The target is an ABC transporter permease from Chryseobacterium, possibly just one domain of it.

Target sequence: MELKEDNIINIHHFLPHREPMLMADYILELTPENVITSFVITSDNIFVQNDQFVEAGLIEHSAQTSSSILGQSFFANPESNTKVIGFITNIKKIEIFGLPKVGDKIISKASLISQYENICNIFCETFLGEQLLIRTEISLFIQELKS

Starting binder: MKKVVKKKSEDGSFLLLMIYKDNNVLALSAYNVDDDDREEVREIFKEAVLEFEDLVDDVDEVFEIIDDLFD

Here is the predicted structure of the unmutated complex.
């Protein structure tokens, strides 16, 4: 199956991140257990150094991709007035095989391993073409403000 | 070999702290932060560090980093 950008889910509906902190361009697929994103590395990205997207950027991209799975329940209801303040993310088993450069388009695929209450464990891999760049296991927790 | 990454938007409404230990990263991020909730968000970051203190080498040092990020 080929996913095209004109069939894309609105990423702003599932992630609270905005420029310059948004590290994903499009959600290409989103199910209760899976998400696929795409991201083009631009020269003005806050994680670009010497034309290269650094490790911290890849890790944050992975976390943002993975958090879209939880975002389905927290951001998809337009009638919710609950203010989401932040994400607490434990990124584990980090394996980095390469870093993309300005101009590269990276694809991330994240799958839900388990969920208990508002804690999700997620497996995420990022590719440049067929080249694996990073593999992580991510534990996500969303913190809300309540009055 | 400890590493910390801090990112903050110009208006202070977005904050990111990444704390590296071994092959793990504890990432704390906050969005839509305003003057009314800034102190509560600061305390949430500190509480998260305490809950995950085995991922952090020096809690007091990280607390100082959090205070700097929010000031």

Every structure and binding outcome here is a computed prediction, and nothing has been measured.

## Design 1: Asn24 to Asp, Ala27 to Glu

Both swaps are in the binder's third strand, where Asn24 touches target Lys92 and Ala27 pairs its backbone with target Thr89. Against the starting binder, our first reference, computed binding goes down sharply. The binder docks differently: Asp24 pairs with target Ile85, while Glu27 reaches His17 and Phe87, near the like-charged Glu60. The displaced strand probably explains the loss, but neither swap can be singled out.

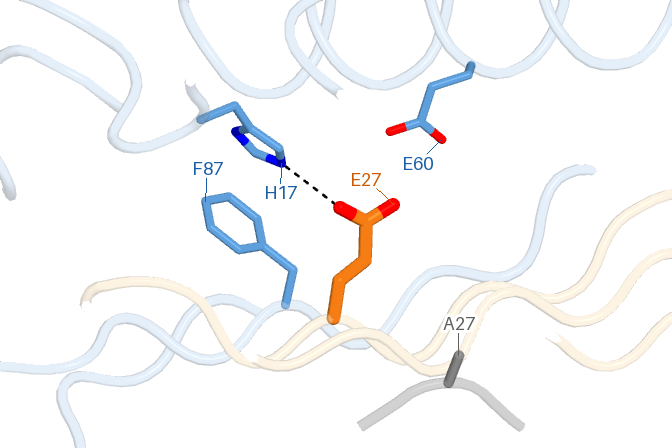
Ala27 to Glu near target His17, Glu60 and Phe87, with the old binder overlaid on the new pose (old side chain gray, new orange, target residues blue). Each close-up shows one of several predicted models, with close polar atoms joined by dashes; the discussion ignores those that don't recur across predictions.

## Design 2: Ala27 to Glu, Tyr31 to Pro

Ala27 pairs with target Thr89. Tyr31, in the following loop, lies against target Pro16, Ile85, Gly86 and Phe87, with a backbone hydrogen bond to Ile85. This design comes out ahead in the prediction and becomes the reference.

Glu27 keeps the pairing despite sitting near target Glu60. Pro31 gives up the Ile85 bond but nestles against Pro16, His17 and Phe87, and binder Asn23 gains a backbone bond to target Ile94. A rigid ring may suit this patch, though the swaps share the credit.

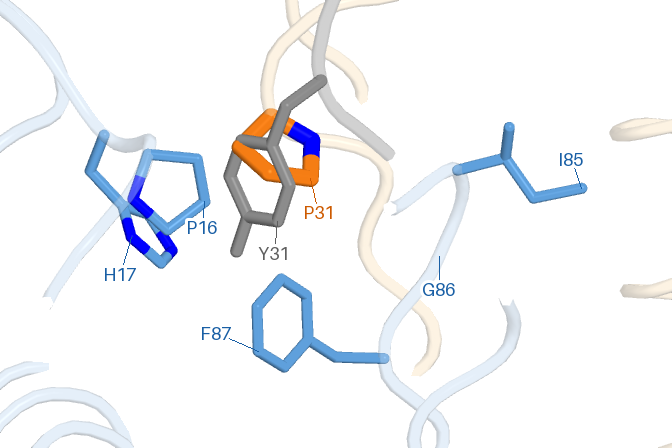
Tyr31 to Pro, with target Pro16, His17, Ile85, Gly86 and Phe87.

## Design 3: Tyr20 to Phe, Glu27 to Pro

Tyr20, in the second strand, rests on target Ile59, and Glu27 pairs with target Thr89. The result falls far behind in the prediction, with no reliable placement of the binder. Proline lacks the backbone NH used in strand pairing, making it the likelier cause, although Tyr20 also loses its hydroxyl.

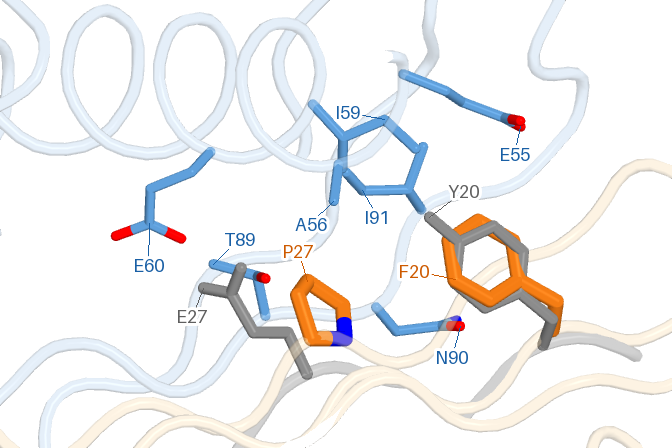
Glu27 to Pro and Tyr20 to Phe, with target residues including Ile59, Glu60 and Thr89.

## Design 4: Phe14 to Glu, Glu40 to Asp

Phe14, in the second strand, contacts target Met21, while Glu40, in the first helix, contacts target Leu145. Computed binding holds about level, so the reference stays. Glu14 still reaches Met21 and hydrogen-bonds to the backbone of target Arg18. The shorter Asp40 only grazes Leu145. Small gains and losses may cancel.

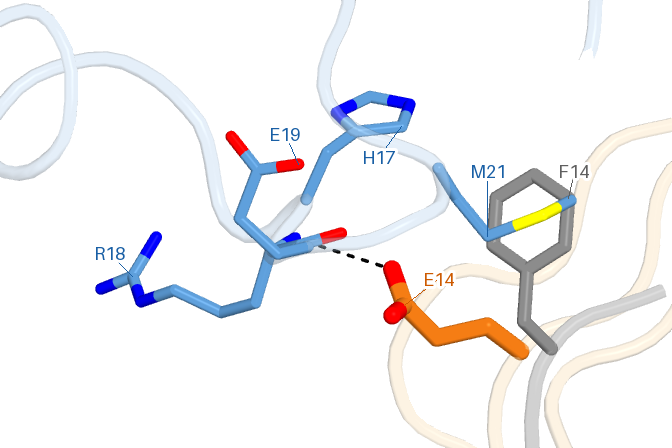
Phe14 to Glu beside target His17, Arg18, Glu19 and Met21.

## Design 5: Glu27 to Pro

Now the only swap is at Glu27, the backbone partner of target Thr89. Computed binding goes down steeply, and again no dependable pose emerges. Proline alone is therefore enough, most likely because it disrupts the pairing between binder and target strands.

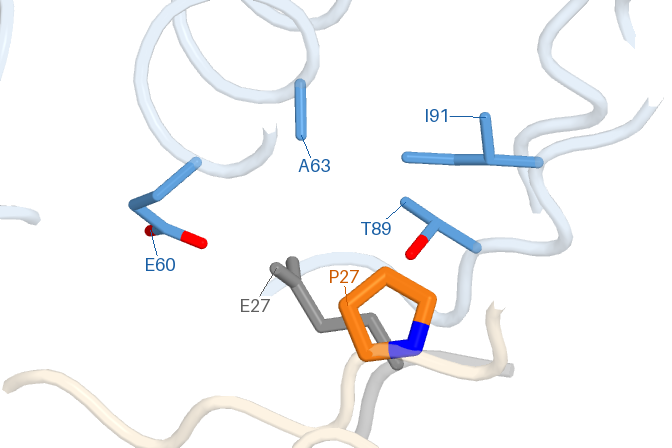
Glu27 to Pro, with target Glu60, Ala63, Thr89 and Ile91.

## Design 6: Pro31 to Ser, Ala48 to Leu

Pro31 sits against target Pro16, His17 and Phe87, and Ala48, in the first helix, touches target Ile88. In the prediction, this pair comes out behind. Ser31 restores the backbone bond to target Ile85 but loses His17 and Phe87, while Leu48 adds target Phe141. Losing the ring's nonpolar contacts is a plausible cost, though leucine's bulk could also matter.

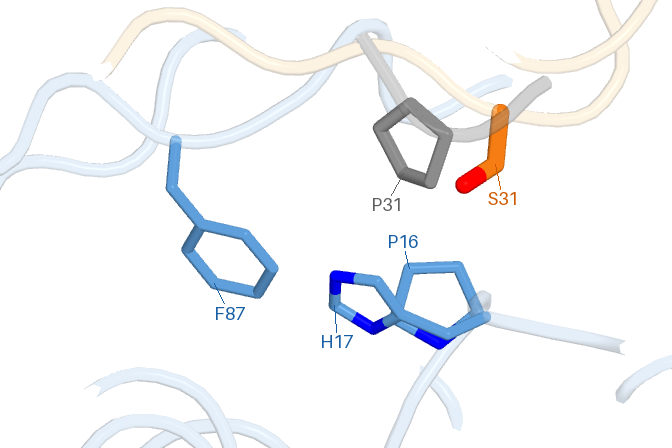
Pro31 to Ser near target Pro16, His17 and Phe87.

## Design 7: Lys3 to Tyr, Lys7 to Met

In the first strand, Lys3 skims target Glu55, while Lys7 lies on target Phe47 and hydrogen-bonds to the backbone of Ile46. Computed binding goes down. Tyr3 makes little more contact, and Met7 touches Ile46 and Phe47 without the hydrogen bond. That missing bond may be responsible, as may the lost positive charge near Glu55.

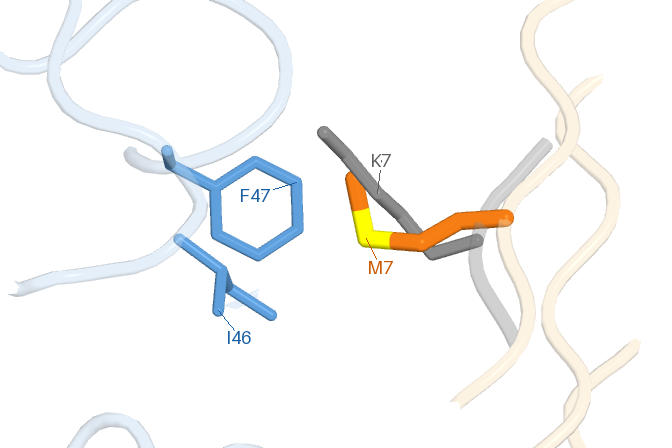
Lys7 to Met against target Ile46 and Phe47.

## Design 8: Ser29 to Asp

Ser29, in the third strand, pairs its backbone with target Phe87. The prediction shows no real change, and the swap is not kept. Asp29 preserves the pairing and hydrogen-bonds to target His17, but brings negative charge near Glu60, which may offset the gain.

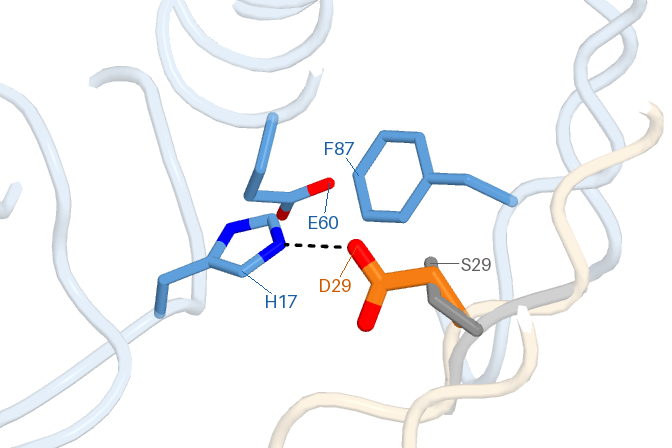
Ser29 to Asp among target His17, Glu60 and Phe87.

## Design 9: Leu55 to Asn

Binder Leu55, in the first helix, leans on target Asn90. The design ties with the reference in the prediction and is set aside. Asn55 hydrogen-bonds to Asn90, apparently an even trade for the nonpolar contact.

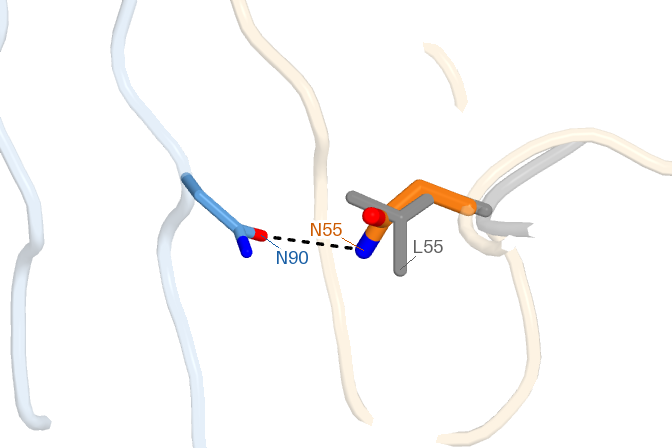
Leu55 to Asn beside target Asn90.

## Design 10: Phe14 to Leu, Glu40 to Asn

Phe14 touches target Met21, and Glu40 touches target Leu145. Computed binding stays much the same, as do those contacts, and the reference stands. Together with Design 4, this suggests that neither the aromatic ring at 14 nor the charge at 40 is essential.

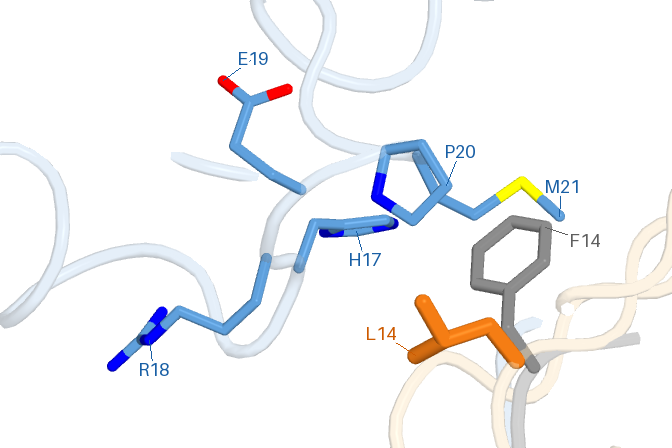
Phe14 to Leu near the target stretch from His17 to Met21.

## Design 11: Met18 to Leu, Ala30 to Pro

Met18, in the second strand, covers Ala56 and Ile59 on the target's helix. Ala30, ending the third strand, brushes target Ile85 and Gly86. The design comes out behind in the prediction.

Neither new residue keeps a consistent hold on the target, and binder Ser29 loses its backbone bond to target Phe87. Proline may distort the strand, or branched leucine may lack methionine's reach.

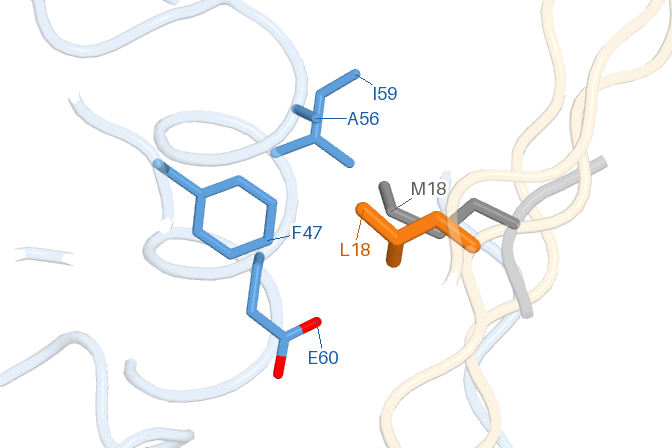
Met18 to Leu, with target Phe47, Ala56, Ile59 and Glu60.

## Design 12: Ser29 to Thr

Ser29 again starts out paired with target Phe87. Computed binding is essentially unchanged, so serine stays. Thr29 makes the same backbone bond, suggesting that the main chain matters more here than the choice of small side chain.

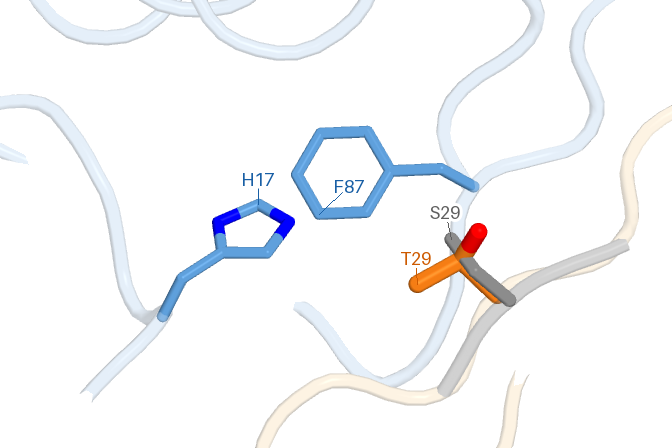
Ser29 to Thr, with target His17 and Phe87.

## Design 13: Asp37 to Glu, Phe52 to His

In the first helix, Asp37 forms a salt bridge with target Lys83 and touches Leu145, while Phe52 lies on target Ile88 and Phe141. Computed binding goes up, making this the new reference.

The longer Glu37 keeps its contacts and also lies along Lys83, and His52 turns to target Asn90. The second strand's contacts shift too: binder Ser13 and Leu15 take over target Met21 and Glu60 from Phe14 and Leu16. Either swap, or this rearrangement, could underlie the gain.

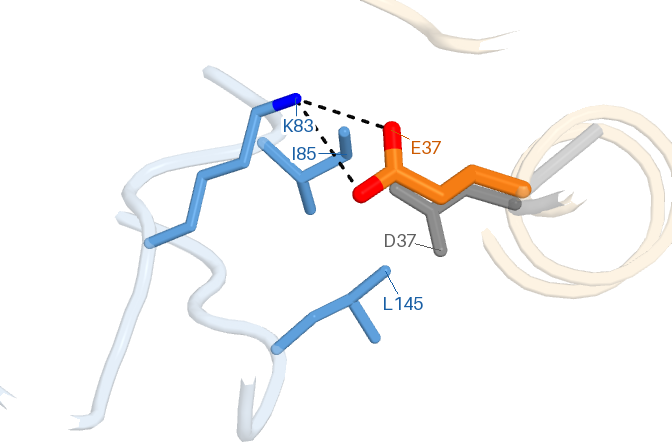
Asp37 to Glu, with target Lys83, Ile85 and Leu145.

## Design 14: Ile19 to Phe

Ile19, in the second strand, rests on target Glu55 and Ile59. The prediction is about even, and the swap is dropped. Phe19 adds target Ala56, but binder Leu17 loses target Ile59 and binder Lys7 loses its bond to Ile46. The larger ring seems to gain contact at other residues' expense.

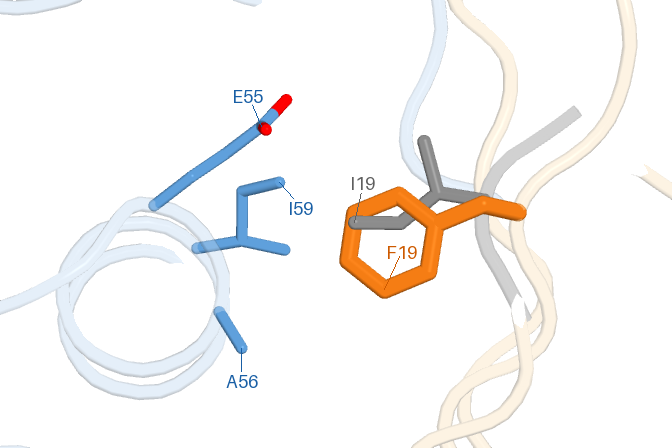
Ile19 to Phe against target Glu55, Ala56 and Ile59.

## Design 15: Asn24 to Asp

In the current reference, Asn24 sits loosely beside target Ile91, Lys92 and Lys93. This swap comes out ahead in the prediction and is carried forward.

Asp24 settles against Lys92 and hydrogen-bonds to the backbone of Lys93, while binder Val25 gains a bond to target Asn90. Negative charge probably suits these lysines, although no salt bridge appears. The same swap was part of Design 1's large loss, so its value seems to depend on the surrounding sequence and pose.

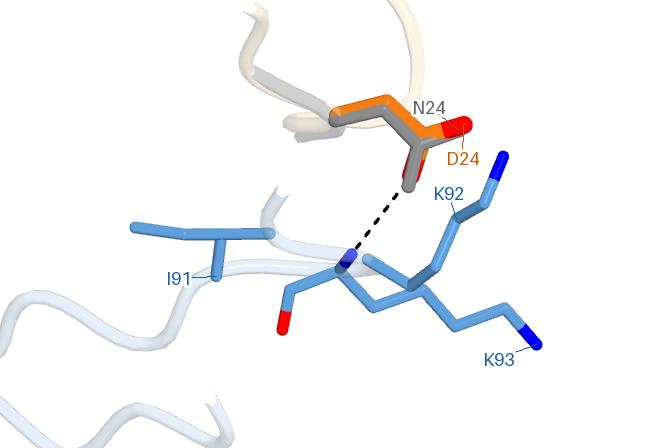
Asn24 to Asp beside target Ile91, Lys92 and Lys93.

## Design 16: Glu27 to Arg, Asp34 to Asn

Glu27 pairs with target Thr89 near the like-charged Glu60, and loop residue Asp34 forms a salt bridge with target Lys83. Computed binding goes down by a wide margin.

Arg27 looks well placed, forming a salt bridge with Glu60 and touching target Ala63, Thr89 and Ile91. However, Asn34 hardly reaches Lys83, and the first two strands lose some target contacts while gaining others. The lost salt bridge or arginine's bulk could be responsible, and the contacts don't settle which.

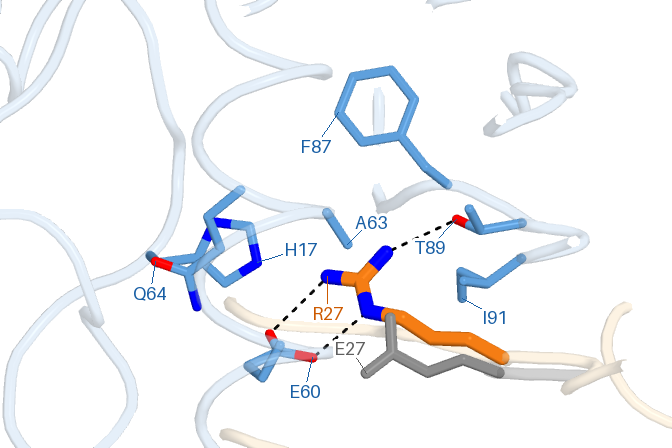
Glu27 to Arg, with target residues including Glu60, Ala63, Thr89 and Ile91.

## What the predictions favor

Design 15 is the best overall, far ahead of the start in the prediction and with a confidently modelled interface. It carries Asn24 to Asp, Ala27 to Glu, Tyr31 to Pro, Asp37 to Glu and Phe52 to His.

Final binder: MKKVVKKKSEDGSFLLLMIYKDNDVLELSAPNVDDDEREEVREIFKEAVLEHEDLVDDVDEVFEIIDDLFD

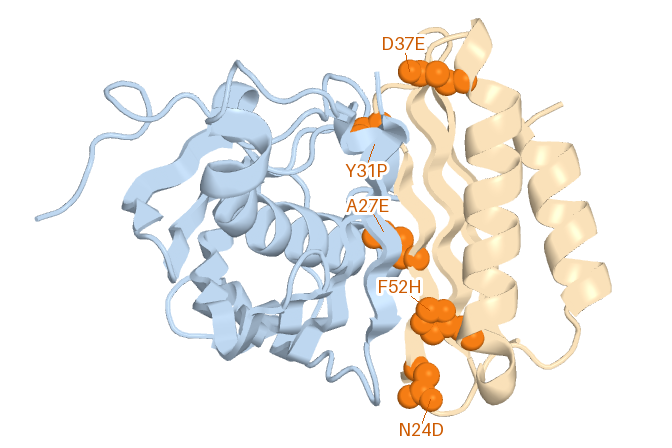
The final complex, with the target pale blue, the binder pale orange and side chains that differ from the start as orange spheres.

Above all, the predictions favor unbroken strand pairing, with binder residues 23, 25, 27 and 29 running along the target from Ile94 to Phe87. Avoid proline at 27 and be wary of it at 30. At loop position 31, it fits against target Pro16, His17 and Phe87.

Acidic side chains are favored near the target's lysines: Asp24 by Lys92 and Lys93, and Asp34 and Glu37 by Lys83. Binder Lys3 and Lys7 are worth keeping for target Glu55 and the Ile46 backbone.

Nonpolar side chains at binder positions 5, 15, 17, 19 and 25 cover target Phe47, Ala56 and Ile59, while those at 28, 41 and 48 cover Ile85 and Ile88. Extra bulk at 19 or 48 brings no predicted gain in these designs. Binder positions 14, 29, 40 and 55 tolerate the swaps tried. Finally, avoid judging a swap by its new contacts alone, since the predictions favor designs that keep the rest of the interface well seated.